Biochemist: What is the target, and where does the binder sit?

Structural biologist: It is an OsmC family protein from a Flavobacteriales bacterium, possibly just one domain of it. The binder, a nanobody, sits on a mostly helical surface. Every structure and outcome here is a computed prediction, and none comes from an assay.

Biochemist: The target sequence is: MESTQRSVTAELSGAPYTTRITSRGLELVADEPGDHGGADLGMRPHEILLGALASCTAITVRMYADRKQWDVGPIRVTATMDRKQEGREVETNIALTLGVSNAMPADQRERLLQIAGLCPVHRTLQSPIAISMSLEA

The starting nanobody is: QVKLEESGGGLVQAGGSLRLSCAASGSISSLNIVGWFRQAPGKEREFVADIMLRFGETYYADSVKGRFTIYRDNYKNTVYLQMNSLKPEDTAVYYCNALVPSTLEDYWGQGTQVTVSS

Backbone model:
Amino acid sequence: MESTQRSVTAELSGAPYTTRITSRGLELVADEPGDHGGADLGMRPHEILLGALASCTAITVRMYADRKQWDVGPIRVTATMDRKQEGREVETNIALTLGVSNAMPADQRERLLQIAGLCPVHRTLQSPIAISMSLEA
Amino acid sequence: QVKLEESGGGLVQAGGSLRLSCAASGSISSLNIVGWFRQAPGKEREFVADIMLRFGETYYADSVKGRFTIYRDNYKNTVYLQMNSLKPEDTAVYYCNALVPSTLEDYWGQGTQVTVSS
Repeated sequence: MESTQRSVTAELSGAPYTTRITSRGLELVADEPGDHGGADLGMRPHEILLGALASCTAITVRMYADRKQWDVGPIRVTATMDRKQEGREVETNIALTLGVSNAMPADQRERLLQIAGLCPVHRTLQSPIAISMSLEA
Repeated sequence: QVKLEESGGGLVQAGGSLRLSCAASGSISSLNIVGWFRQAPGKEREFVADIMLRFGETYYADSVKGRFTIYRDNYKNTVYLQMNSLKPEDTAVYYCNALVPSTLEDYWGQGTQVTVSS
């Protein structure tokens, strides 16, 4: 059984709610919009989640296309989340739309759609997830 | 880590058949897409066929559709390529390839020679 570990750190240290997220010396900014008391200087956490899914999908499609020497041109993935909360119950539906800029035969486009579903973030989100919390000493 | 070993290549008359095997070390369920590419002398490596192991969906290059069949053994870490109605232009070194999106890794076998005589 193989496992991998990925780690990020989010630090909120200034004004509400601009948050700096770092990993491997790389940086991303999260925030909230003004009508939620934020400074609107970064994407909301759910938007970042959708961005992770969308970018993983695009990368997976590109890797597959490159192996086939299919020139797909620029790839666009749009992820839309509908999240419904009824008391303590939460139902989440995420829809993805894949676009490739170059014309391709229909069977190749269908294959790319099938491949898009194999991205590892898809698998993570559709598998059981355990989340634990602890305090720093 | 994934290690791929091809077998089943050889010399065959035009119109004949061969079955290539690609055996993967470790769990084959950790390999999302397994397929075959081929390279003839002086030419670029080209796609032949692949199979999405999770769902069993196959895809073929136009040049081999109807003649080649890719499938997996549910009880072994092995993917097969059944090649029927072989033609001299099918002569090439055939490489097994495994694409593992979860680790962004791409594995290749060492290749097996297929020679189709006219």

Which residues make up the site?

Structural biologist: The target offers hydrophobic I59, M63, Y64, W70, I115 and L118, among basic R67, K68, R111 and R123 and acidic E2 and D107. Numbering runs sequentially along each chain, without an antibody scheme.

Biochemist: The first round makes two replacements in the binder, D50R and L104F. Is that a gain-of-binding variant?

Structural biologist: No, it is predicted to lose binding. In CDR2, D50 packs against and hydrogen-bonds to target Y64, and forms salt bridges with K68 and R111. In CDR3, L104 rests on target M63. The variant has no reliable pose. Arginine could repel D50's basic partners, but the two replacements cannot be separated.

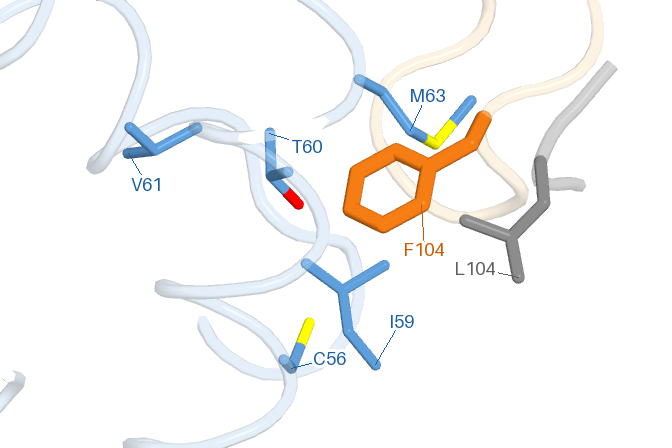
L104F laid onto the earlier pose near target I59, T60 and M63, with the old side chain gray, the new one orange and target residues blue. Throughout, dashed lines are the polar contacts of just the one model drawn; the text follows the consensus of the predictions, so the two can differ.

Biochemist: Is D50I alone a downgrade from the incumbent, our best design so far?

Structural biologist: Yes, a predicted downgrade, again without a trustworthy pose. Isoleucine can make neither the side-chain hydrogen bond nor the salt bridges, so this basic pocket probably needs its counter-charge.

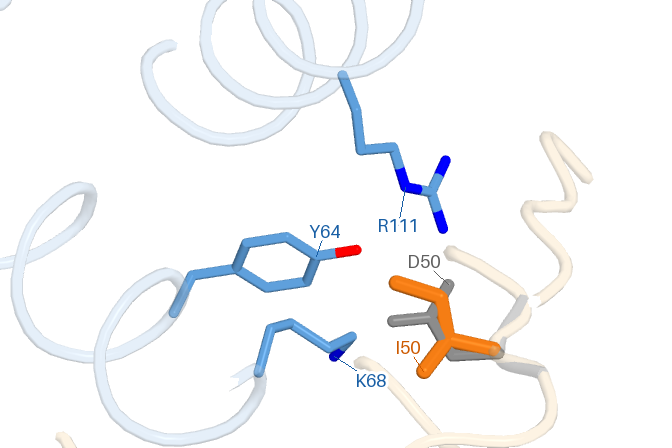
D50I laid onto the earlier pose, with target Y64, K68 and R111.

Biochemist: Does T103R undermine what the incumbent does well?

Structural biologist: No, it builds on it in the prediction, and is carried forward. T103 in CDR3 has no lasting target contact, whereas arginine reaches target E2 and forms a salt bridge. That seems to outweigh binder L104 slipping off M63.

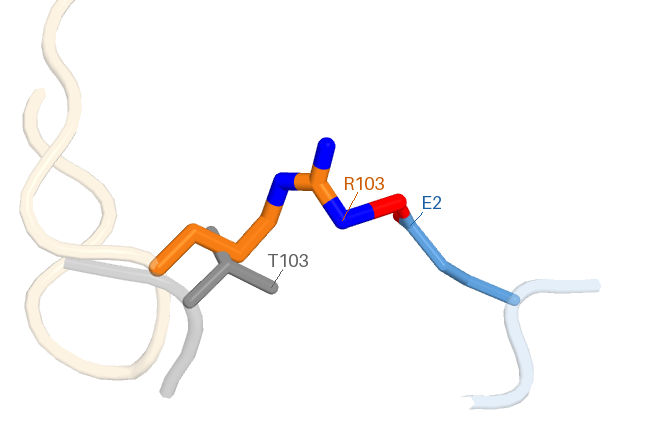
T103R with target E2.

Biochemist: What would you expect from L99F?

Structural biologist: Weaker binding, likely. L99 in CDR3 packs against target M63 and R67, while phenylalanine trades M63 for Y64. Binder P101 picks up L118 and L104 regains M63, but S102 loses P120. The larger ring may be displacing the loop, and we keep leucine.

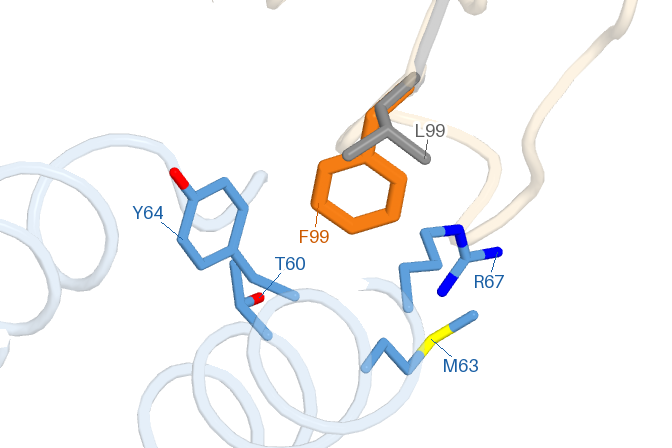
L99F with target T60, M63, Y64 and R67.

Biochemist: What does N32L do to affinity?

Structural biologist: It leaves predicted affinity about the same. In the incumbent, N32 of CDR1 only grazes target L118 and R123. Leucine does pack against L118, but the added hydrophobic contact brings no evident benefit, so the incumbent stays.

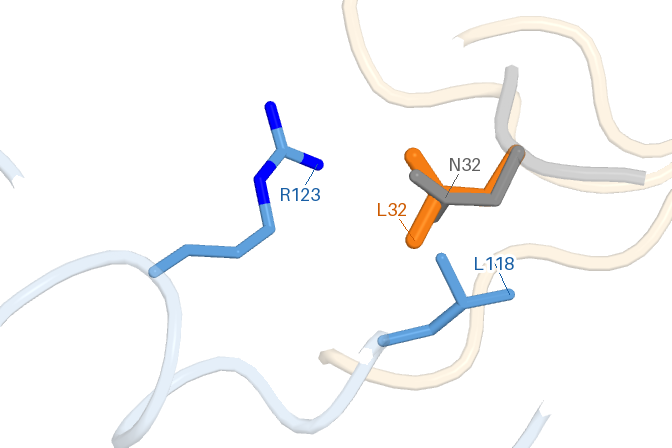
N32L with target L118 and R123.

Biochemist: How does D50R with V100L fare against the incumbent?

Structural biologist: Far worse in the prediction, with no dependable pose. V100 in CDR3 merely brushes target M63, whereas D50 engages Y64, K68 and R111. Since D50I is harmful alone, I suspect the charge reversal, although V100L may contribute.

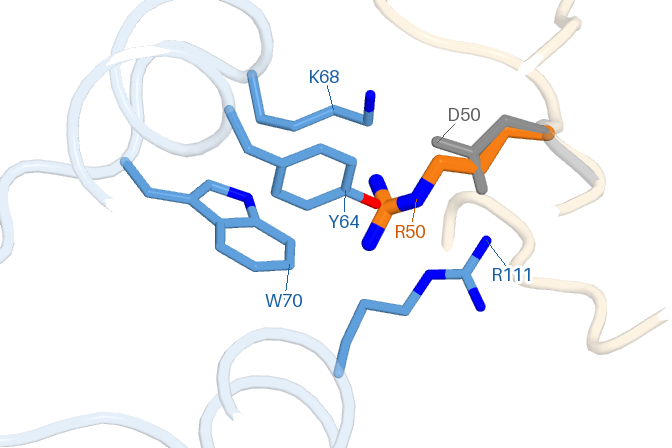
D50R laid onto the earlier pose, with target Y64, K68, W70 and R111.

Biochemist: Should L104E be considered a gain-of-binding variant?

Structural biologist: No, it loses predicted binding. L104 now packs against target I59, and glutamate gives that up for a glancing touch on M63. A carboxylate is costly to strip of water, and probably gets nothing back from this hydrophobic patch.

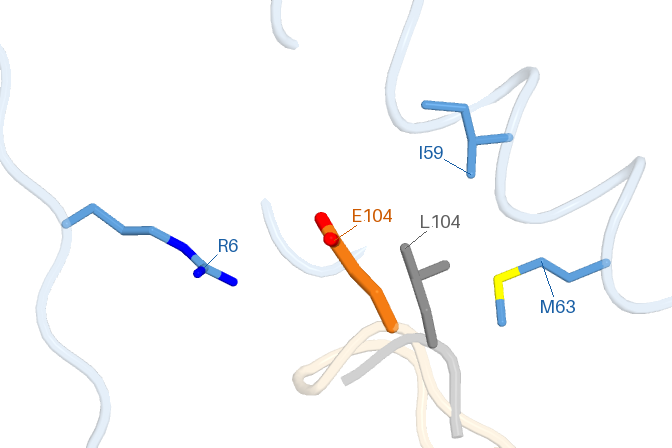
L104E with target R6, I59 and M63.

Biochemist: Is N32D a downgrade?

Structural biologist: No, it is a predicted upgrade and becomes the incumbent. Asparagine skims target L118 and R123, and aspartate makes no persistent contact, so the contacts don't explain the gain. Longer-range attraction to this basic surface is one possibility.

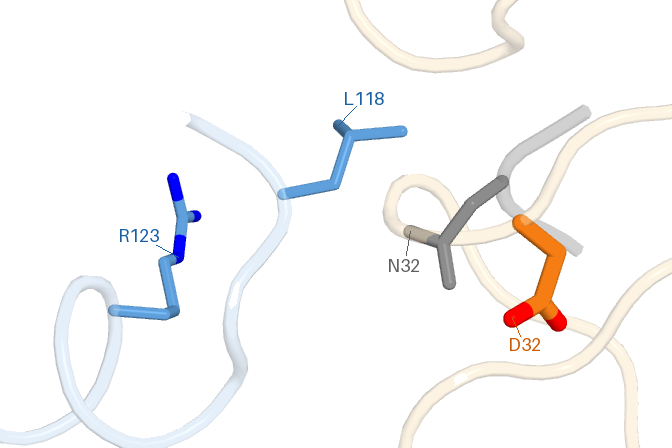
N32D with target L118 and R123.

Biochemist: Do E57L and N97H together undermine the incumbent?

Structural biologist: No, they are predicted to build on it, and both are kept. By now E57 in CDR2 hardly meets target R111 and Q114. Leucine packs against Q114 and makes a backbone hydrogen bond with R111. At the base of CDR3, N97 has no stable contact, while histidine lies against target R67. Either replacement, or both, could be responsible.

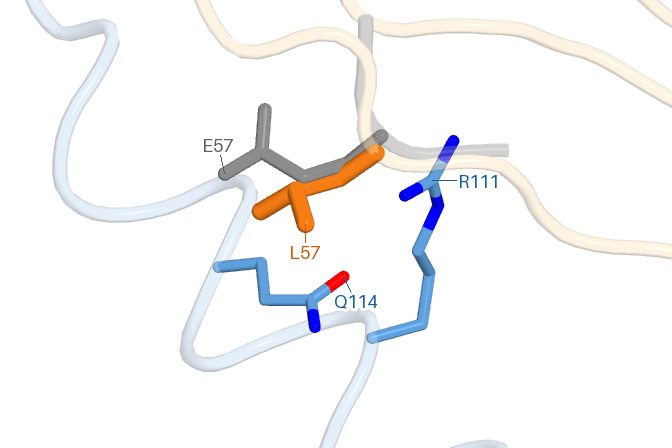
E57L with target R111 and Q114.

Biochemist: What would you expect if L57I were applied?

Structural biologist: Roughly unchanged binding in the model, so leucine stays. Isoleucine keeps the backbone hydrogen bond with target R111 but loses the packing on Q114, and binder L104 leaves I59. That suggests the Q114 contact from this position is dispensable.

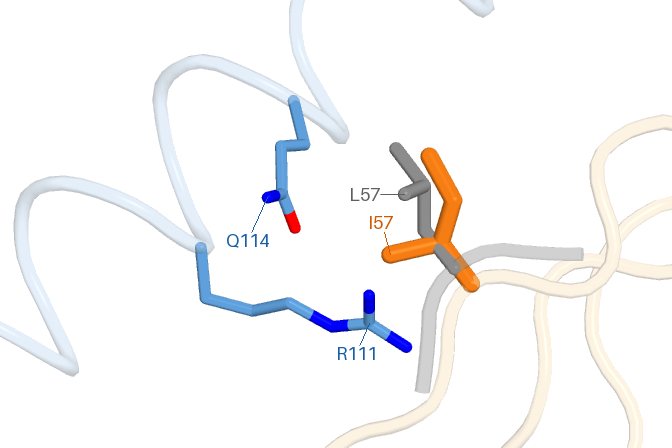
L57I with target R111 and Q114.

Biochemist: What does L99R do to affinity?

Structural biologist: It sharply reduces predicted affinity. L99 currently nestles against target M63 and Y64. Arginine loses both and brings its positive charge close to target R67. Binder E44 gains a hydrogen bond to Q69 and R103 packs against E2, but S30 loses its hydrogen bond to E2 and L104 leaves I59. Taken with the phenylalanine result, this spot seems to want a medium-sized aliphatic side chain.

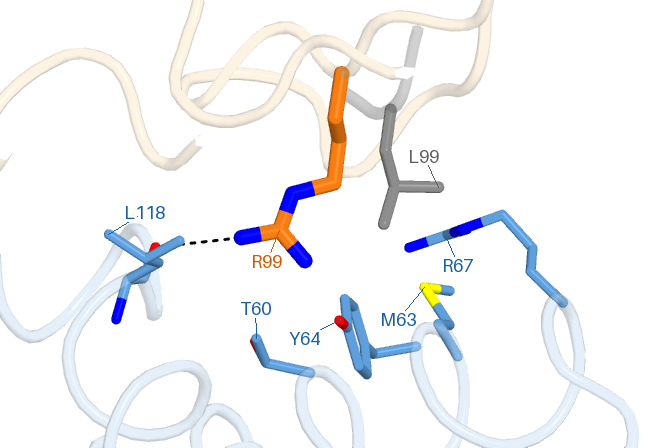
L99R with target T60, M63, Y64, R67 and L118.

Biochemist: How does Y59N compare with the incumbent?

Structural biologist: It fares far worse in the prediction. Y59 in CDR2 packs against target W70, D107 and R111, and hydrogen-bonds to D107. Asparagine retains only R111, and binder S30 loses its bond to E2. The short amide presumably cannot replace a broad ring with a hydroxyl at its tip.

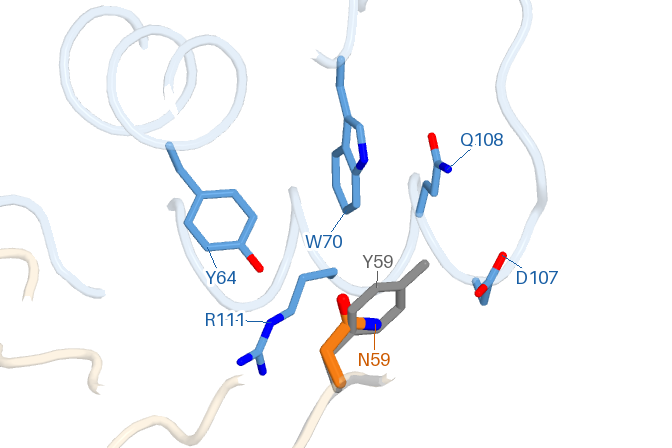
Y59N with target Y64, W70, D107, Q108 and R111.

Biochemist: Is D50T with H97D a gain-of-binding variant?

Structural biologist: No, it shows a large predicted loss, and no convincing pose emerges. Threonine is polar but lacks D50's charge for target K68 and R111. Aspartate at 97 removes the ring lying against target R67, and although it could in principle pair with that arginine, it does not rescue the design. The blame cannot be divided, but the result fits the other replacements of D50.

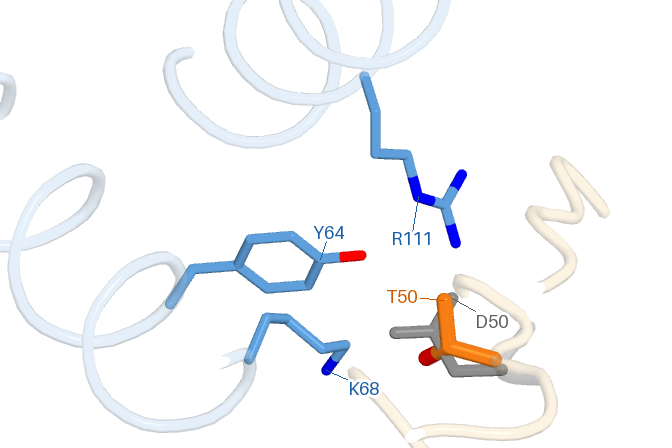
D50T laid onto the earlier pose, with target Y64, K68 and R111.

Biochemist: Should L104Y be considered a downgrade?

Structural biologist: No, it is essentially a lateral move in the prediction, and the incumbent stands. Tyrosine keeps leucine's packing on target I59 and adds M63. This patch apparently accepts either an aliphatic or an aromatic surface, though not glutamate's charge.

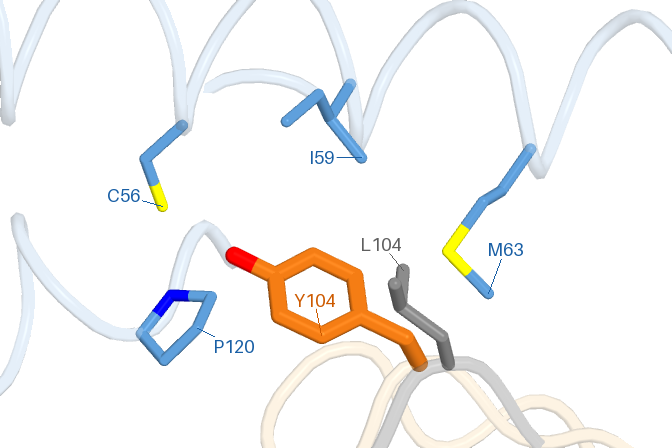
L104Y with target C56, I59, M63 and P120.

Biochemist: Does M52I undermine the incumbent?

Structural biologist: No, it is predicted to build on it, and is carried forward. Both side chains at this CDR2 position pack against target R111, Q114, I115 and L118, so the partners alone don't explain it. The branched, less flexible isoleucine may fit more snugly or lose less freedom on binding.

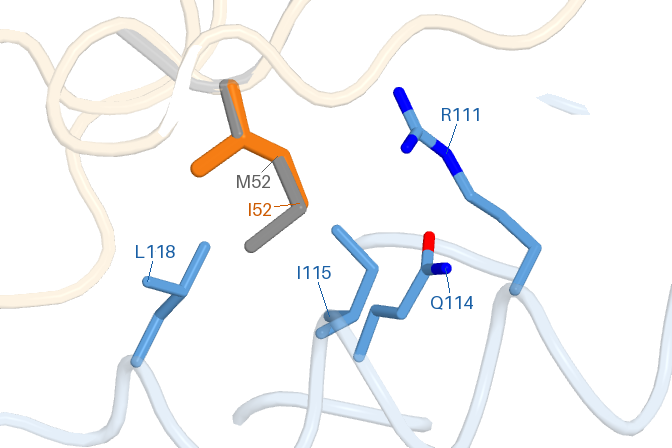
M52I with target R111, Q114, I115 and L118.

Biochemist: What would you expect from S29D?

Structural biologist: Roughly unchanged binding in the model, so it is not kept. S29 in CDR1 scarcely reaches target E2, and aspartate holds no regular contact. Binder F55 gains packing on L118, without evident benefit. Position 29 seems peripheral.

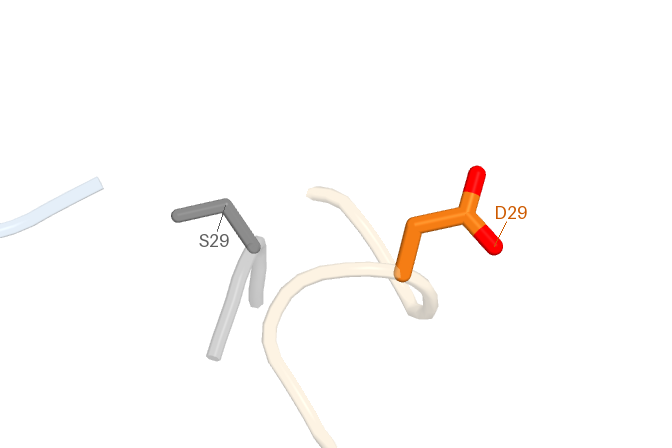
S29D, with the old binder laid onto the new pose and no target residue close enough to draw.

Biochemist: Which design is best overall?

Structural biologist: The one carrying N32D, M52I, E57L, N97H and T103R. It is predicted to bind far better than the start, with moderate confidence in its interface.

Its sequence is: QVKLEESGGGLVQAGGSLRLSCAASGSISSLDIVGWFRQAPGKEREFVADIILRFGLTYYADSVKGRFTIYRDNYKNTVYLQMNSLKPEDTAVYYCHALVPSRLEDYWGQGTQVTVSS

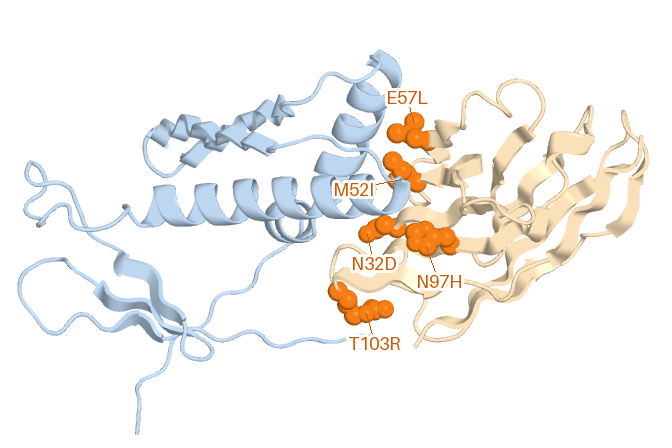
The whole final complex, with the target pale blue, the binder pale orange and side chains that differ from the start as orange spheres.

Biochemist: So what does this target want from a binder?

Structural biologist: The predictions favor a CDR2 anchored by aspartate at 50, against target Y64, K68 and R111, and tyrosine at 59, against W70, D107 and R111. Beside them, isoleucine at 52 covers target I115 and L118. In CDR3 they favor leucine at 99 on M63 and Y64, leucine or tyrosine at 104 on I59, and arginine at 103 for E2.

Aspartate is preferred at binder position 32, for unclear reasons. Leucine at 57 and histidine at 97 are supported only as a pair, with isoleucine doing about as well at 57. Binder I33 on the hydrophobic patch and D106 paired with target R67 persist from the start, but no round varies them.

The predictions argue against removing the acid at 50, shrinking tyrosine 59 to asparagine, placing phenylalanine or arginine at 99, or putting an acid at 104. Extra packing alone, as with N32L and L104Y, is not enough to raise predicted affinity.